The target was a lipocalin-like domain-containing protein from Sphingobacteriales.

Target sequence: MKIFKNLMVAFLLFGALSACKKSEGGDTQIGSGSMSAKVDGKDWTAGLAVQASKAGGVLALGGTGNGAQININIIAYSGPKSYPLGGPATGINPNQAIYTITNPLPPVAYNTMVGLGNGSLNVTKDEGGYVEGTFSYTARNQAGVTVTITDGKFKAKVQ

Starting minibinder sequence: SDEEVDEVYRLYVAAILRNKPMTKRMLKAEYEALSDDDDDDDEEEIEEAFERIMEAILDNFEDSKREAKRRLRAAQ

Here is the predicted structure of the unmutated complex.
């Protein structure tokens, strides 16, 4: 209960109130970096947390904010280039992206899969302890409902 | 093939489980930004929410594995 009600308070502070308070271009996030996208055409920003990891040859990206999380895992990460997410039904793609509604409960997870969209993660920089790039994908939940993620941008500290 | 789908989804699960600590830290960060008390009950609520979120992700992976096999067979 408390977590979900408090999330509404953060949502109200997210946009206009940040401009009215001791707000500047700074972030309130844990970790370092930024992540944003449009979720079915609506703005989403990872205002609470952004980070990455490279354990086990997998590039894992995560962003949290606005009642949702985006997670992207590139299984055989090999530096700056384009990595497919989803795609045509003629091939198997080992990479995955997830969009999870964390508020309200119960949570709803959407993930990429074969035969769904023509998404990608494009890593444009991998230097100085940060990875940076763009992404887009289409994801599906257990009810067969899809969500489309467009205009994804990220810069995430590798930890 | 069904075997290739099984292997790919095994890799998906392994990646999520390897990154479980990062995902949990990010959920805790979300909660802490909204609430600033040190109530132990809040920690239990965060843990419960995290487990429900992980369950939702993994359940959807299983459904997606089934659907992927269906689509690949239909494309042959």
């Amino acid at each position: 209960m408390k977590i979900f009600k408090n999330l509404m308070v953060a949502f109200l502070l997210f946009g206009a109130l940040s401009a009215c308070k001791k707000s500047e271009g700074g972030d309130t996030q844990i970790g370092s970096g930024s992540m944003s996208a449009k979720v079915d055409g609506k703005d989403w920003t990872a205002g609470l947390a952004v980070q990455a990891s490279k354990a086990g040859g997998v590039l894992a990206l995560g962003g949290t904010g606005n009642g949702a999380q985006i997670n992207i895992n590139i299984i055989a990460y090999s530096g700056p280039k384009s990595y497919p997410l989803g795609g045509p039904a003629t091939g198997i793609n080992p990479n995955q992206a997830i969009y999870t509604i964390t508020n309200p409960l119960p949570p709803v997870a959407y993930n990429t899969m074969v035969g769904l969209g023509n998404g990608s993660l494009n890593v444009t920089k991998d230097e100085g302890g940060y990875v940076e790039g763009t992404f887009s994908y289409t994801a599906r939940n257990q009810a067969g409902v899809t969500v489309t993620i467009t205009d994804g941008k990220f810069k995430a500290k590798v930890q | 093939s069904d075997e290739e789908v099984d292997e790919v989804y095994r890799l998906y699960v392994a990646a999520i489980l390897r990154n479980k600590p990062m995902t949990k830290r990010m959920l805790k960060a979300e909660y802490e930004a909204l609430s600033d008390d040190d109530d132990d009950d809040d920690e239990e609520e965060i843990e419960e929410a995290f487990e429900r979120i992980m369950e939702a992700i993994l359940d959807n992976f299983e459904d997606s594995k089934r659907e992927a096999k269906r689509r690949l067979r239909a494309a042959q």

Every structure and binding outcome described here was computationally predicted, and none was measured.

The first candidate changed the binder's glutamate 30 to threonine, glutamate 45 to alanine and isoleucine 57 to aspartate. There was reason to expect far weaker binding than from the starting design, which remained the reference until something beat it. Glu30 had rested against target Leu7, Leu48 and Thr64, and Ile57 against target Ile98 and Ala109, while Glu45 was peripheral. No reliable pose emerged. A charge facing that hydrophobic pair was a plausible culprit, though the swaps could not be separated.

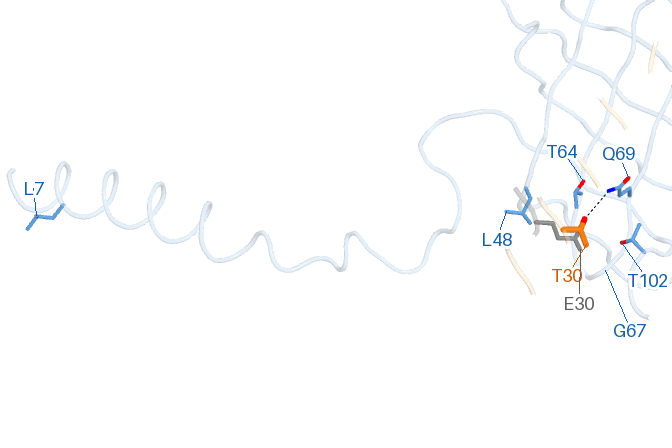
Glutamate 30 to threonine near target Leu7, Leu48 and Thr64, with the old side chain gray, the new one orange and target residues blue. Only one of the repeated predictions is pictured each time, with dashes for its possible hydrogen bonds; only those that persist from model to model count as bonds in the text.

Introduced into the starting binder, tyrosine 9 to phenylalanine was a predicted setback. Tyr9 had only grazed target Thr112 and Met113, and without its hydroxyl the ring kept no steady contact. Further along the first helix, binder Met22 and Met26 lost some packing, for no obvious reason.

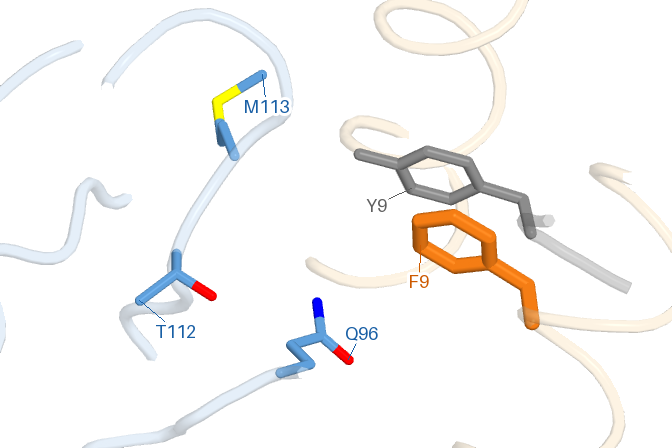
Tyrosine 9 to phenylalanine, with target Gln96, Thr112 and Met113.

The arginine 52 to methionine candidate probably bound worse, going by the prediction. Arg52 had lain against the target's loop residues Leu105 and Pro107. Methionine might seem suited to such nonpolar partners, but the complex could not be modelled with confidence, leaving the loss unexplained.

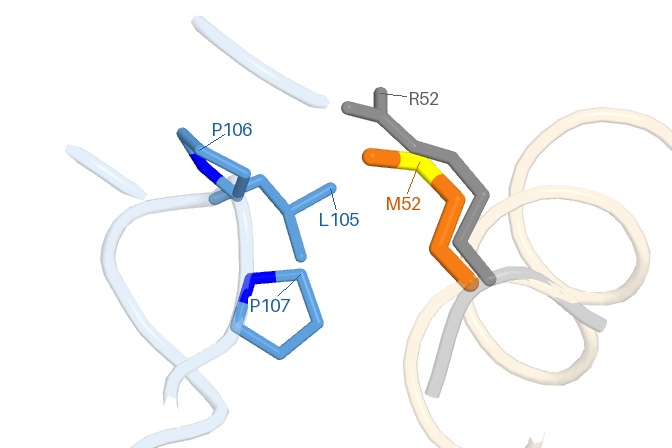
Arginine 52 to methionine beside target Leu105, Pro106 and Pro107.

With leucine 11 to isoleucine and leucine 72 to phenylalanine included, the binder was expected to underperform the reference. Leu11 had brushed target Ile75, and Leu72 had nestled against target Ile92 and Val114. An oversized ring or a beta-branched residue in the helix might have been responsible, but there was no trustworthy pose to consult.

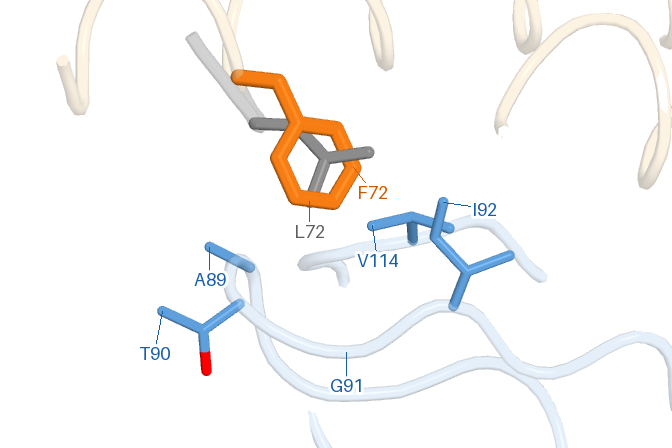
Leucine 72 to phenylalanine near target Ile92 and Val114.

The computed verdict on methionine 22 to alanine, tyrosine 31 to phenylalanine and asparagine 60 to valine was greatly reduced binding. Met22 had covered target Gln51, Ala52 and Ala60, and Tyr31 had touched target Ile3. Asn60 had hydrogen-bonded to target Asn111 and the backbone of Ala109, Arg140 and Gln142. The binder's placement became uncertain, perhaps because alanine covers less surface and valine's side chain cannot hydrogen-bond.

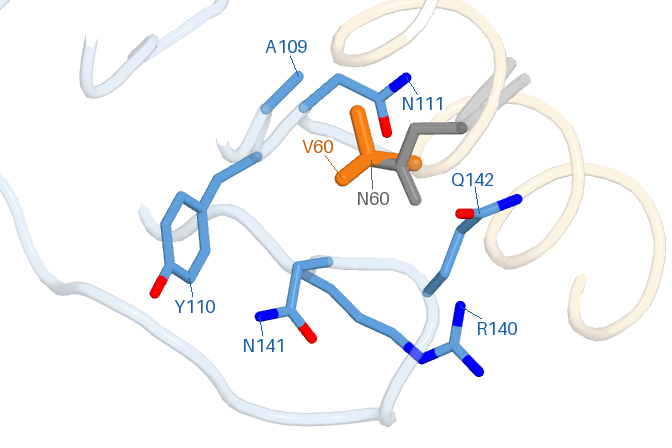
Asparagine 60 to valine, superimposed on the earlier pose, with target Ala109, Asn111, Arg140 and Gln142.

Swapping aspartate 63 to phenylalanine and glutamate 67 to methionine gave reason to expect much weaker binding. Asp63 had formed a salt bridge with target Arg140, and Glu67 had leaned on that arginine and target Met113. No convincing complex formed, plausibly because the arginine had lost its acidic neighbours.

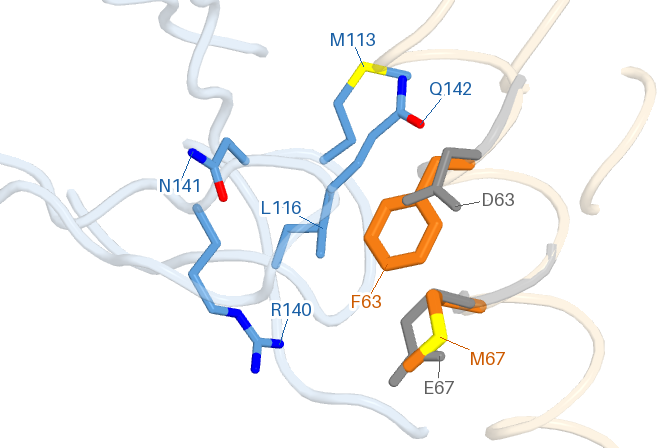
Aspartate 63 to phenylalanine and glutamate 67 to methionine around target Met113, Arg140 and Gln142.

Introduced together, methionine 22 to tryptophan, arginine 52 to lysine and glutamate 67 to tryptophan were a large predicted setback. The old residues had met the target around Ala52, Pro107 and Arg140, respectively, and the new ones could not be placed reliably. Crowding by the bulky indoles was one possibility.

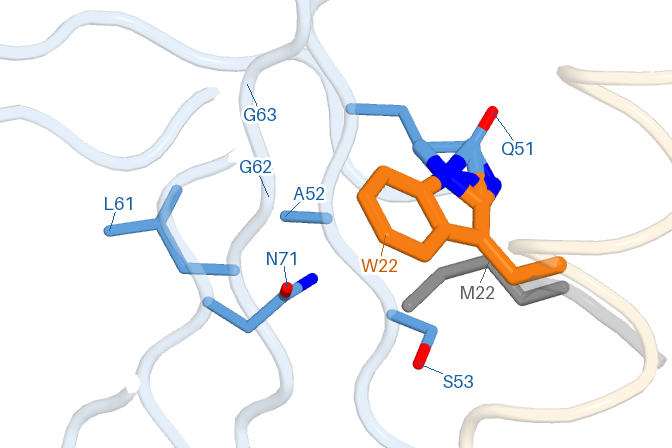
Methionine 22 to tryptophan, with target Gln51, Ala52, Leu61 and Gly62.

The candidate carrying arginine 18 to tyrosine, leucine 34 to isoleucine and asparagine 60 to threonine probably bound about as well as the reference, as modelled, and was not kept. Tyr18 preserved the contact with target Ala55, while Ile34 largely released the target's N-terminal segment. Thr60 still bonded to the backbone of target Ala109, suggesting that asparagine's fuller network was dispensable.

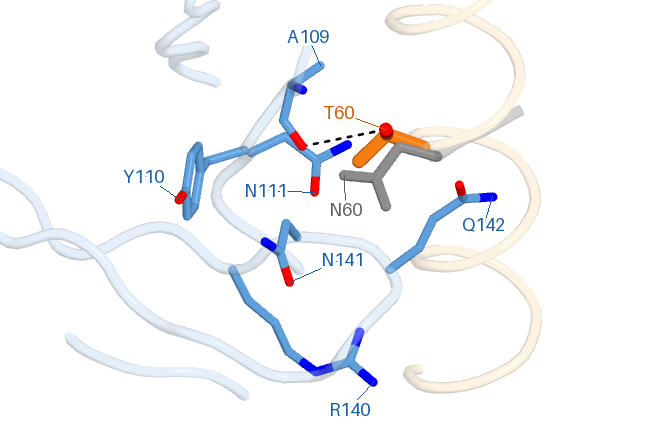
Asparagine 60 to threonine among target Ala109, Asn111 and Asn141.

As long as methionine 26 to glutamine, leucine 27 to threonine and aspartate 36 to glycine were included, the binder was predicted to outbind the reference. Gln26 kept methionine's packing against target Ala49 and Gly62 and added hydrogen bonds to target Asn71 and the Gly63 backbone. Thr27 bonded to target Gln69, which leucine had scarcely reached. Binder position 36, in a loop, made no lasting contact either way. Satisfying polar groups on the target's strands seemed the likeliest benefit, and this candidate became the reference.

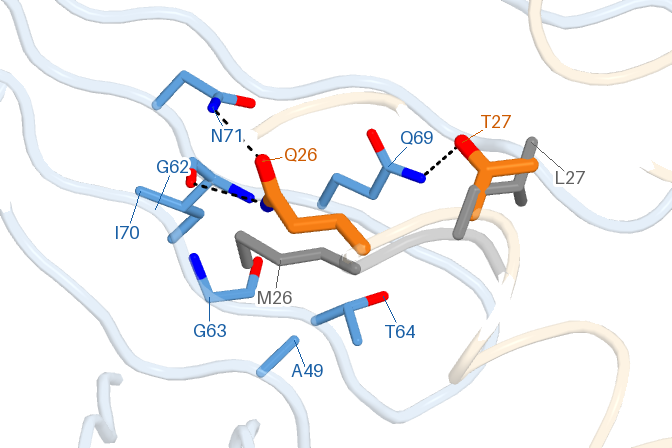
Methionine 26 to glutamine and leucine 27 to threonine, with the old binder overlaid on the new pose, near target Gly63, Gln69 and Asn71.

The predicted verdict on arginine 25 to glutamine, leucine 34 to histidine and isoleucine 53 to tyrosine was sharply reduced binding. The contacts did not explain it. Gln25 retained the hydrogen bond to target Gln51, His34 bonded to target Asn103 where leucine had packed, and Tyr53 stayed against target Thr102 and Pro107 while adding a bond to the former's backbone.

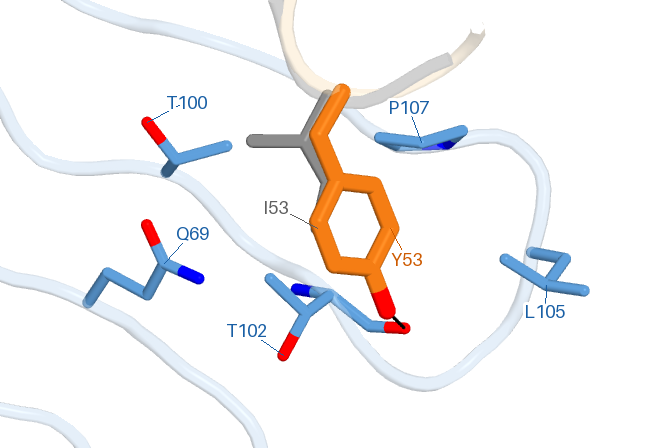
Isoleucine 53 to tyrosine beside target Thr102 and Pro107.

There was reason to expect that tyrosine 12 to alanine made binding far stronger. Tyr12 had lain along target Pro94, Asn95 and Gln96, hydrogen-bonding to the backbone of Asn93 and Asn95. Ala12 instead touched target Met113 and bonded to Gln96 through its own backbone. Binder Leu11, Met22 and Phe61 gained contacts with target Pro94, Leu61 and Met113, respectively, although the end of the second helix lost some. The ring had apparently obstructed a better fit despite its hydrogen bonds. The reference carried this swap from then on.

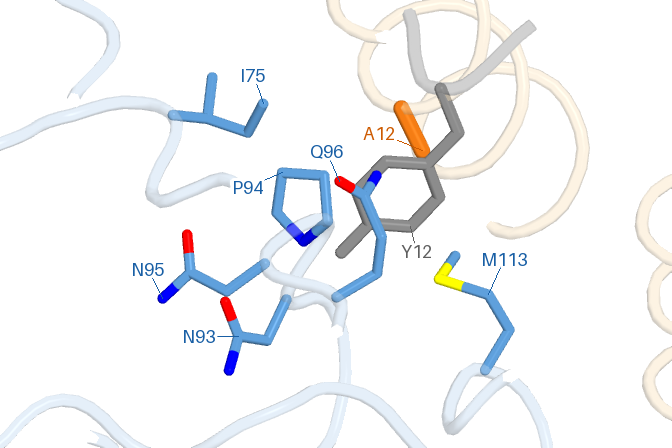
Tyrosine 12 to alanine, with target Asn93, Pro94, Asn95, Gln96 and Met113.

Introduced into this new reference, alanine 29 to valine and arginine 71 to phenylalanine were a setback for modelled binding. Val29 reached target Ala49, but Phe71 gave up arginine's contact with target Val114. Although a like charge near target Arg140 was gone, binder Asp63 and Glu67 also lost hold of that residue, which may have outweighed any relief.

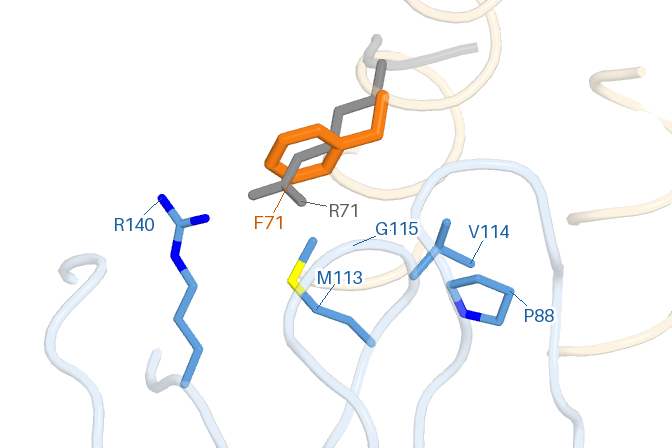
Arginine 71 to phenylalanine near target Val114 and Arg140.

The candidate with alanine 12 to isoleucine, aspartate 59 to asparagine and glutamate 67 to aspartate probably bound far worse, by the computation. Ile12 pressed against target Pro94 and Gln96 without alanine's backbone bond, and binder Phe61 lost target Met113, again suggesting that bulk at position 12 was unwelcome. However, Asn59 also lost a backbone bond to target Gln142, and Asp67 took over the salt bridge to target Arg140 from binder Asp63, so the cause remained open.

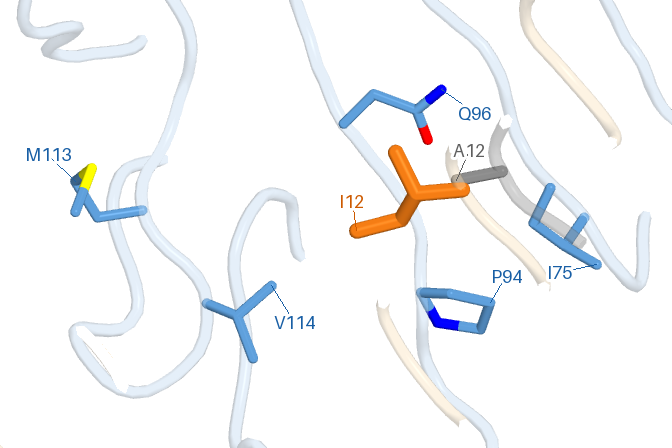
Alanine 12 to isoleucine beside target Pro94, Gln96 and Met113.

With asparagine 60 to serine and phenylalanine 61 to leucine included, the binder was expected to track the reference closely, and neither swap was adopted. Ser60 held on to target Ala109 and Asn111 while dropping the bonds to the target's backbone. Leu61 touched only target Asn111, whereas the ring had also reached Gln96, Ile98 and Met113. New packing between binder Ile16 and target Gln96 may have partly compensated.

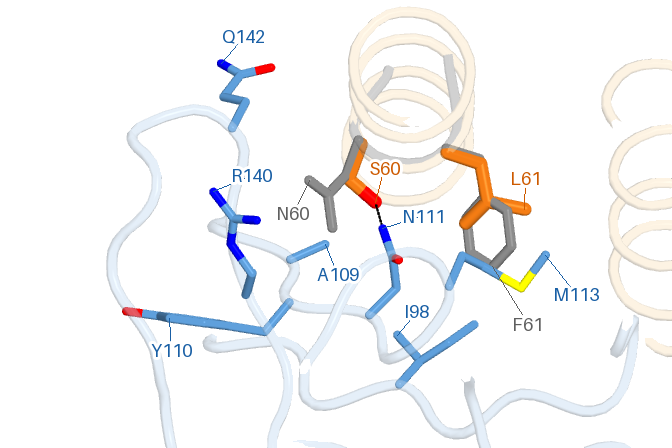
Asparagine 60 to serine and phenylalanine 61 to leucine, with target Ile98, Ala109, Asn111 and Met113.

The computed verdict on tyrosine 9 to phenylalanine with asparagine 60 to threonine was improved binding, and both entered the reference. Phe9 sat against target Met113, as Tyr9 by then did. Thr60 kept the contact with target Ala109 and its own backbone's bond to target Asn111, shedding asparagine's other interactions. No new contact accounted for the gain. Earlier, the first swap had hurt and the second had belonged to a neutral candidate, so their value seemed to depend on the surrounding sequence.

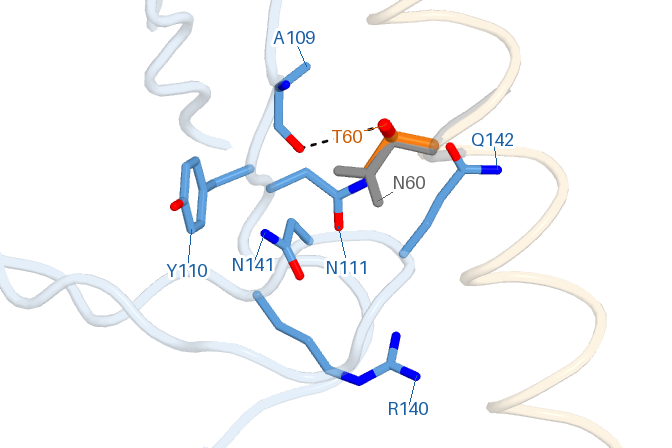
Asparagine 60 to threonine near target Ala109, Asn111 and Gln142.

Swapping isoleucine 16 to tyrosine, phenylalanine 61 to histidine and glutamate 67 to leucine gave reason to expect weaker binding. Ile16 and Phe61 had both covered target Ile98, but Tyr16 only skimmed it and His61 engaged just target Gln96. Leu67 kept glutamate's packing against target Val114 and Arg140, without the charge, and binder Thr60 lost its bond to target Asn111. Uncovering Ile98 plausibly contributed.

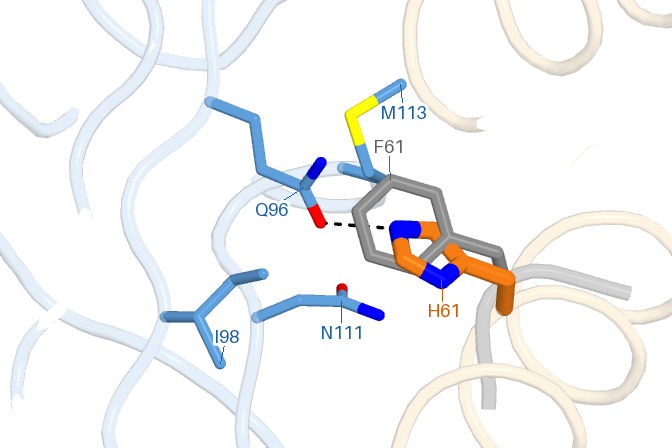
Phenylalanine 61 to histidine among target Gln96, Ile98, Asn111 and Met113.

The best design therefore carried Phe9, Ala12, Gln26, Thr27, Gly36 and Thr60. Its interface was modelled with confidence, and it was predicted to bind far better than the start.

Final sequence: SDEEVDEVFRLAVAAILRNKPMTKRQTKAEYEALSGDDDDDDEEEIEEAFERIMEAILDTFEDSKREAKRRLRAAQ

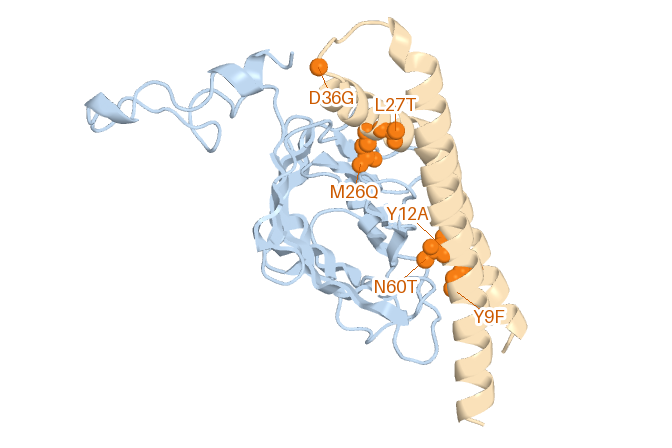
The final complex, with the target pale blue, the binder pale orange and side chains that differ from the start as orange spheres.

On the binder's first helix, the predictions most clearly favored a small side chain at position 12, flanked by hydrophobic residues meeting target Pro94 and Met113. They also favored neutral hydrogen-bonding residues at 26 and 27, facing target Gly63, Gln69 and Asn71, although these arrived together with Gly36. On the second helix, they favored arginine at 52, a compact polar residue at 60, nonpolar residues at 57 and 61 joining binder Ile16 around target Ile98, and acids at 63 and 67 beside target Arg140. Bulk at binder position 12 was the clearest thing to avoid. On the less certain evidence of combined swaps, so were a charge at 57, a drastic size change at Met22, and hydrophobic replacements for the charged residues around target Arg140.